The starting design is a 66-residue minibinder directed at an FeS-binding protein from Planctomycetota. The target sequence used here may be a single domain of that protein.

Target sequence: MSPRKFFCTFPQERISEPIISHTLGEKFGVVPNIRAASIDDAVALVAVEIEGDPEQIEKAVAYLVEKGVKVEEMAADGENPSA

Starting design: SRRRWSAEDLGRLLAMALHALRNGGEFIFDADYYVEVSAEEAQEMLREKGYDATIEEVERILELLR

All structures and binding effects described here are computed predictions, not measurements.

The binder lays its first strand alongside a target strand, and the backbones of its E26, I28 and D30 hydrogen-bond to those of target I39, A37 and R35. Its first helix covers the neighbouring sheet, where M16 settles among target F7, A36, A37, L45 and A47. Salt bridges surround this patch, linking binder R3 to target E49 and D77, binder R12 to target E72, and binder D30 to target R35.

## A20→L

The A20→L variant scores far below the starting design. Binder A20 lies in the first helix and makes a backbone hydrogen bond to target S38. Leucine loses that bond and only grazes the serine. The helix probably comes too close to the target here to fit a large, branched side chain. Alanine stays.

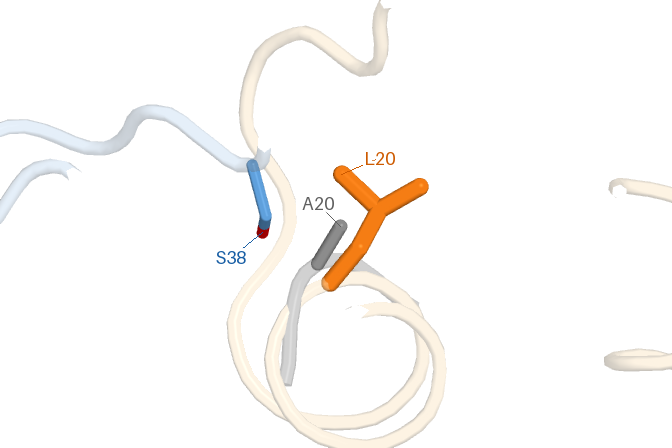
A20→L beside target S38, with the old side chain in gray, the new one in orange and the target in blue. Each close-up shows one of several predicted models, with close polar atoms joined by dashes; the text follows the consensus of the predictions, so the two can differ.

## Y33→W

Y33→W leaves predicted binding about where it was. The binder's loop tyrosine rests against target R35 and D77 and hydrogen-bonds to D77. Tryptophan, which has no hydroxyl, keeps only the R35 contact, and binder R3 also loses its salt bridge to D77. These links to the aspartate therefore seem dispensable. The edit is not kept.

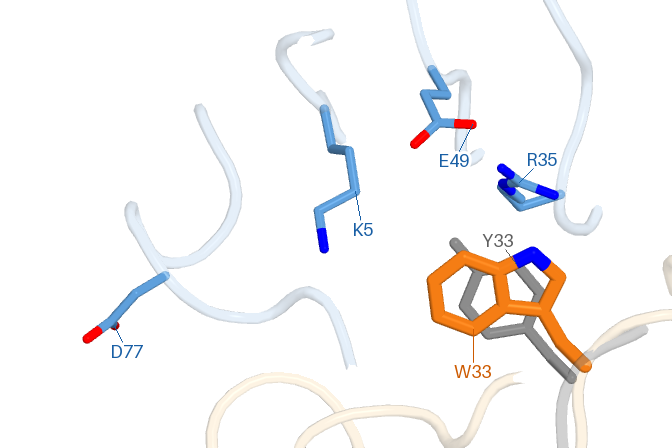
Y33→W with target K5, R35, E49 and D77.

## E26→D

With E26→D, the variant scores about level with the starting design. This binder strand position pairs with target I39 through the backbone, which the shorter aspartate does equally well. Binder R3 and Y33 lose their polar links to target D77, again at no evident cost. Glutamate remains.

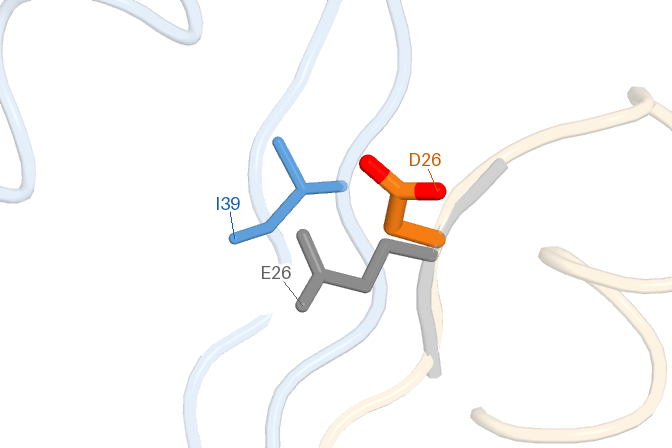
E26→D next to target I39.

## I28→M

I28→M makes little difference in silico. In the binder's strand, isoleucine touches target A37 and pairs with its backbone. The longer, more flexible methionine does both and also reaches target I34 and A36, while binder Y33 loses its hydrogen bond to target D77. The wider contact brings no net gain, so the starting design is still the best design so far.

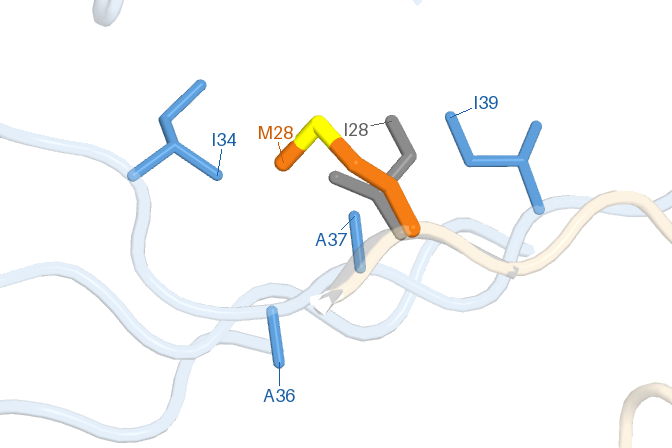
I28→M among target I34, A36, A37 and I39.

## L13→I

The L13→I variant outperforms the starting design in silico. Leucine at this helix position only brushes target A36, and isoleucine makes similarly light contact with target A36, A47 and M74. Elsewhere, binder R4 now lies against target G78 and forms a backbone hydrogen bond with it, although binder R3 comes near the like charge of target K5.

Moving the side chain's branch closer to the backbone may adjust how the helix sits, letting the N-terminal loop engage more fully. The edit is carried forward.

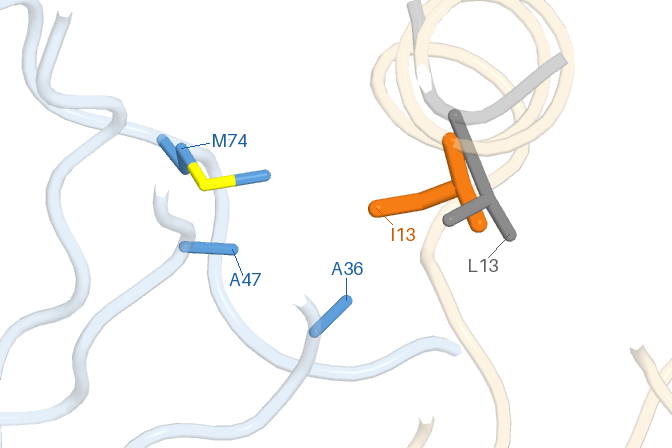
L13→I with target A36, A47 and M74.

## F29→Y

Adding F29→Y gives a better predicted binder than L13→I alone. Phenylalanine in the binder's strand only skims target R35 and A36, whereas tyrosine sits firmly against A36. In the helix, binder M16 trades contact with target V46 for S38, and binder H19 loses its hydrogen bond to target D40.

The added hydroxyl has no evident hydrogen-bond partner on the target, so the benefit may come from how the ring is seated. The best design so far now carries L13→I/F29→Y.

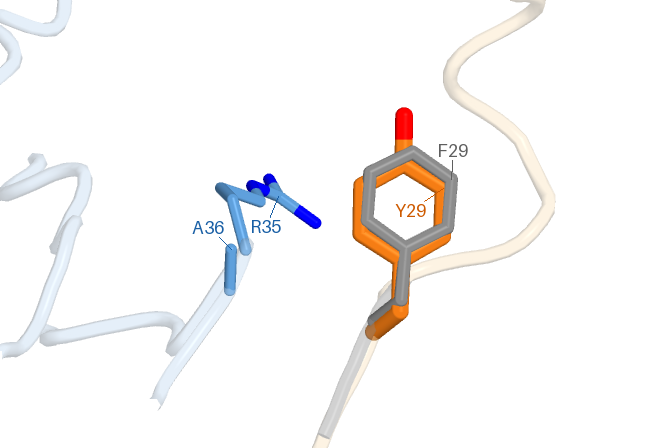
F29→Y beside target R35 and A36.

## R12→F

R12→F scores below the best design so far. From the binder's helix, arginine leans on target F7 and forms a salt bridge with target E72. Phenylalanine might be expected to stack with F7, but it loses that contact and only grazes E72. The likely cost is that the rigid ring leaves this position with almost no hold on the target. Arginine is retained.

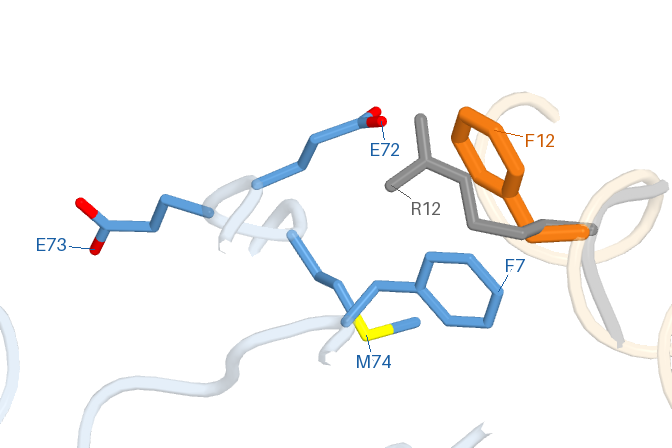
R12→F with target F7, E72, E73 and M74.

## R3→N

The R3→N variant is predicted to bind far worse than the best design so far. Although close to the positive K5 and R35 of the target, the binder's loop arginine forms salt bridges with target E49 and D77. The short, neutral asparagine finds no lasting contact, and its neighbours loosen too: binder R4 no longer rests on target G78, nor binder W5 on target K5.

A few new contacts, including a hydrogen bond from binder Y33 to target E49, do not compensate. Since earlier variants shed the D77 bridge without penalty, the E49 bridge and the anchoring of the loop are probably the important losses. The edit is dropped.

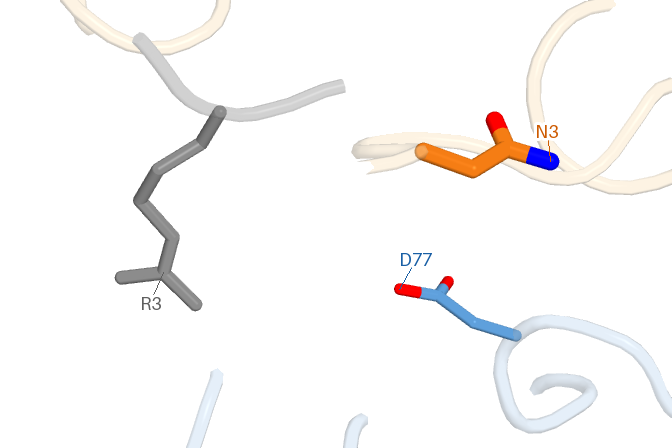
R3→N near target D77, with the old binder laid onto the new pose.

## F27→M

F27→M performs about as well in silico as the best design so far. Both side chains extend from the binder's strand to cover target A37 and S38, suggesting that nonpolar bulk is enough and a ring is optional. Binder M16 gains contact with target V46, while binder H19 loses the hydrogen bond it had formed with target S38. Phenylalanine stays.

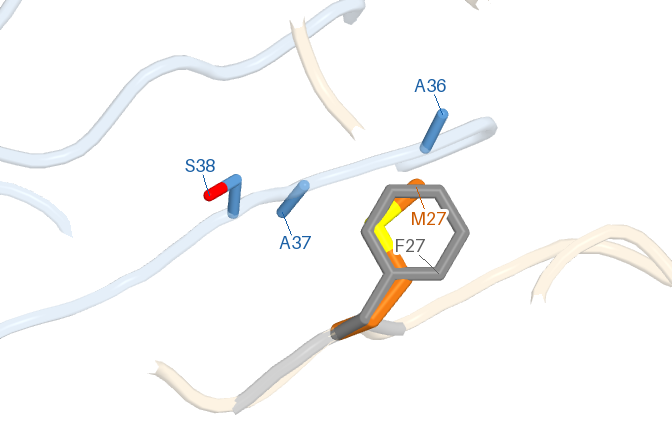
F27→M with target A36, A37 and S38.

## H19→M

Predicted binding is essentially unchanged by H19→M. The helix histidine hydrogen-bonds to target S38 and touches target L45. Methionine keeps only the nonpolar contact with L45, while binder N23 gains a hydrogen bond to target D40 that may offset the loss. The edit is not adopted.

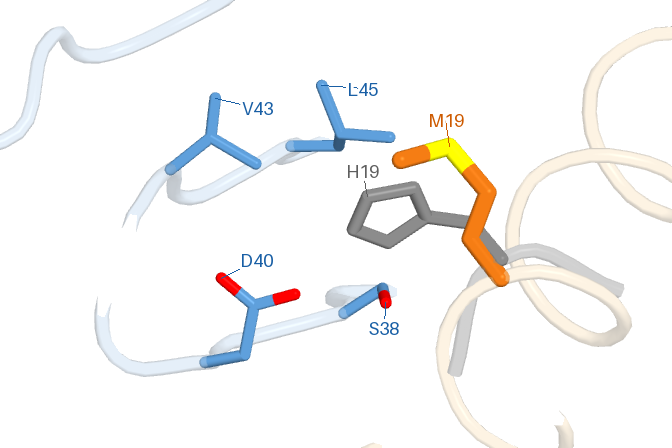
H19→M among target S38, D40, V43 and L45.

## Y29→W

Y29→W underperforms the best design so far by a wide margin in silico. Tryptophan lies against target A36 as tyrosine does, but binder F27 loses contact with target A37 and binder H19 its bond to target S38. Binder Y33 gains a hydrogen bond to target K5. The larger double ring plausibly disturbs the fit of the surrounding strand and helix. Tyrosine is kept.

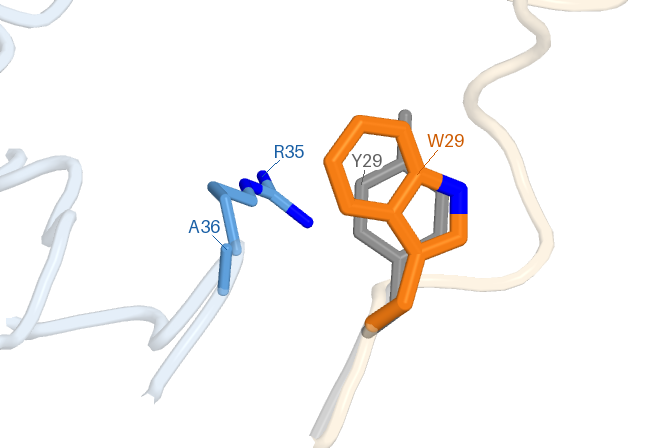
Y29→W beside target R35 and A36.

## R12→T

The R12→T variant scores on a par with the best design so far. Threonine gives up the salt bridge to target E72 but still touches target F7, and binder M16 shifts from target S38 toward V46 and A47. Set beside R12→F, which loses both the bridge and the F7 contact, this suggests that touching F7 matters more than carrying a charge. Arginine remains in place.

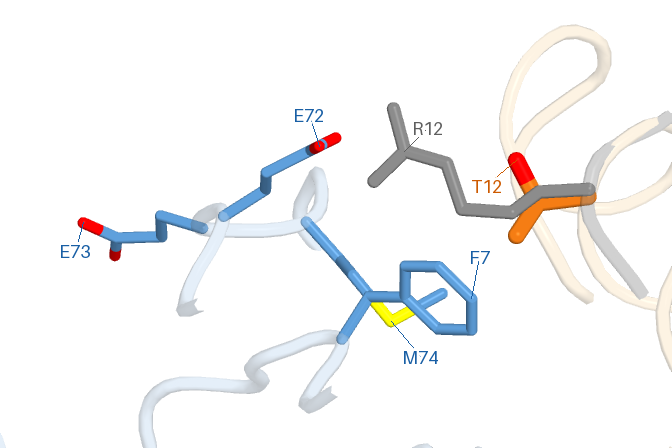
R12→T with target F7, E72, E73 and M74.

## H19→R

H19→R yields neither a better nor a poorer predicted binder. Arginine exchanges histidine's contacts with target S38 and L45 for a salt bridge to target D40 and contact with V43. Binder N23 also hydrogen-bonds to D40. The long, positive side chain suits the aspartate, but the trade appears even, and histidine stays.

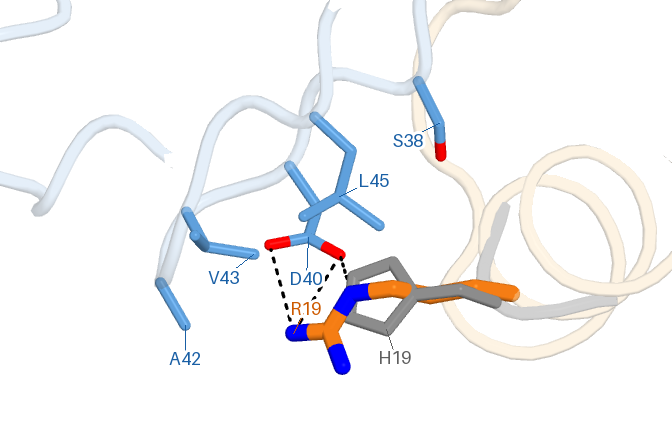
H19→R among target S38, D40, A42, V43 and L45.

## E26→R

The charge reversal E26→R scores about the same as the best design so far. The backbone hydrogen bond to target I39 persists, and no other contact changes. With glutamate, aspartate and arginine all faring alike, this binder position seems to work through its main chain. The edit is not carried forward.

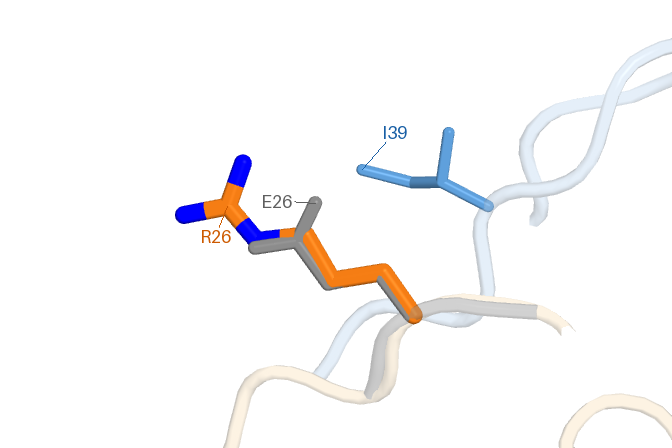
E26→R next to target I39.

## D9→Y

D9→Y produces a far poorer predicted binder. Aspartate, early in the binder's helix, touches target M74 and hydrogen-bonds to the backbone of target A75. Tyrosine spreads over target K5, A47, E49 and M74 and bonds to the backbone of V48 instead.

Nearby helix residues gain contacts too, but binder R4 loses its hold on target G78, and binder R3 its bridge to target D77. The bulky ring probably gains its contacts by displacing the target's loop from the binder's N-terminus. Aspartate is retained.

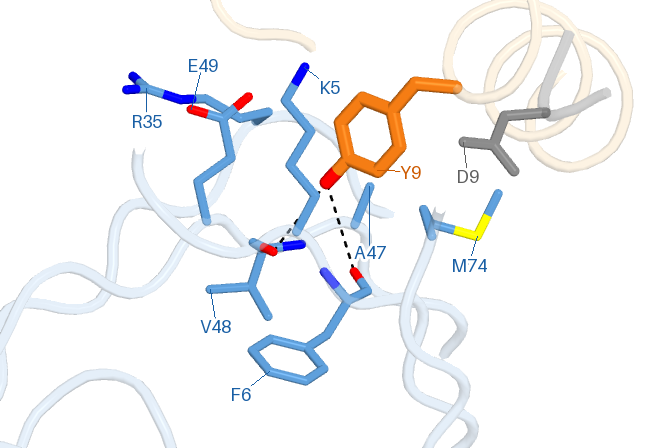
D9→Y with target K5, A47, V48, E49 and M74 among the surrounding residues.

## H19→K

The H19→K variant scores far below the best design so far. Lysine keeps the contact with target L45 and loses the hydrogen bond to target S38, while binder N23 bonds to target D40. These local changes do not explain the result, since methionine does the same without penalty and arginine shows that a positive charge can be tolerated.

More distant losses may contribute, as binder R4 and W5 no longer rest against target G78 and K5, respectively. The edit is discarded.

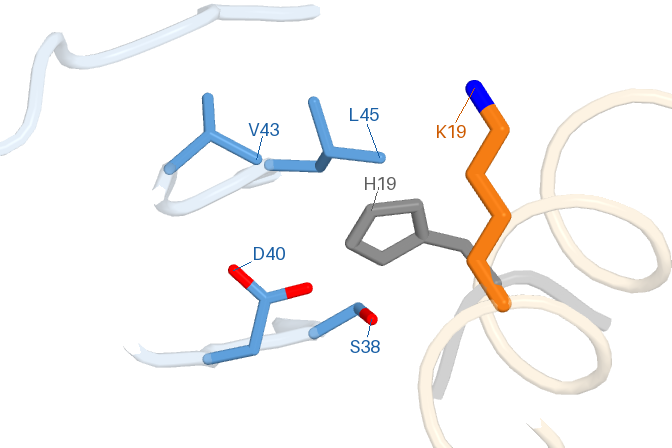
H19→K among target S38, D40, V43 and L45.

## The final design

The best design overall carries L13→I/F29→Y and is predicted to bind far better than the starting design. Both edits are conservative changes at positions that initially made only glancing contact with the target.

Final sequence: SRRRWSAEDLGRILAMALHALRNGGEFIYDADYYVEVSAEEAQEMLREKGYDATIEEVERILELLR

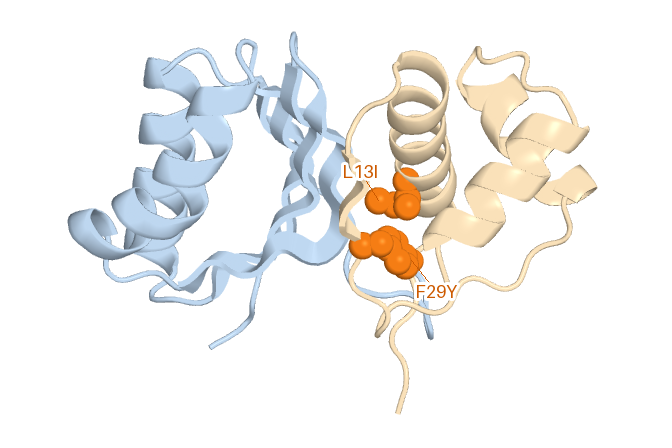
The whole final complex, with the target in pale blue, the binder in pale orange and the side chains from L13→I/F29→Y as orange spheres.

## What this target wants from a binder

The predictions favor a binder that pairs its backbone with the target strand from R35 to I39, using positions 26, 28 and 30, and covers the adjacent sheet with a helix. Along the binder's strand, position 26 accepts either charge, and methionine can replace the nonpolar residues at 27 or 28. Position 29 is more selective, preferring tyrosine to phenylalanine and strongly disfavoring tryptophan.

In the binder's helix, the predictions favor isoleucine over leucine at 13, a small alanine at 20, and a residue at 12 that reaches target F7, such as arginine or threonine. Position 19 accepts histidine, methionine or arginine. Binder M16 fills the nonpolar patch, while binder W5 and D30 contact target R35, though no variant tests these positions.

Near the binder's N-terminus, the favored arrangement has arginine at 3 paired with target E49, aspartate at 9 bonded to the backbone of target A75, and binder R4 lying against target G78. The edits to avoid are bulky ones like tyrosine at 9, leucine at 20 and tryptophan at 29, along with asparagine at 3, phenylalanine at 12 and lysine at 19. Extra contacts at one position do not by themselves improve predicted binding, especially when they loosen the interface elsewhere.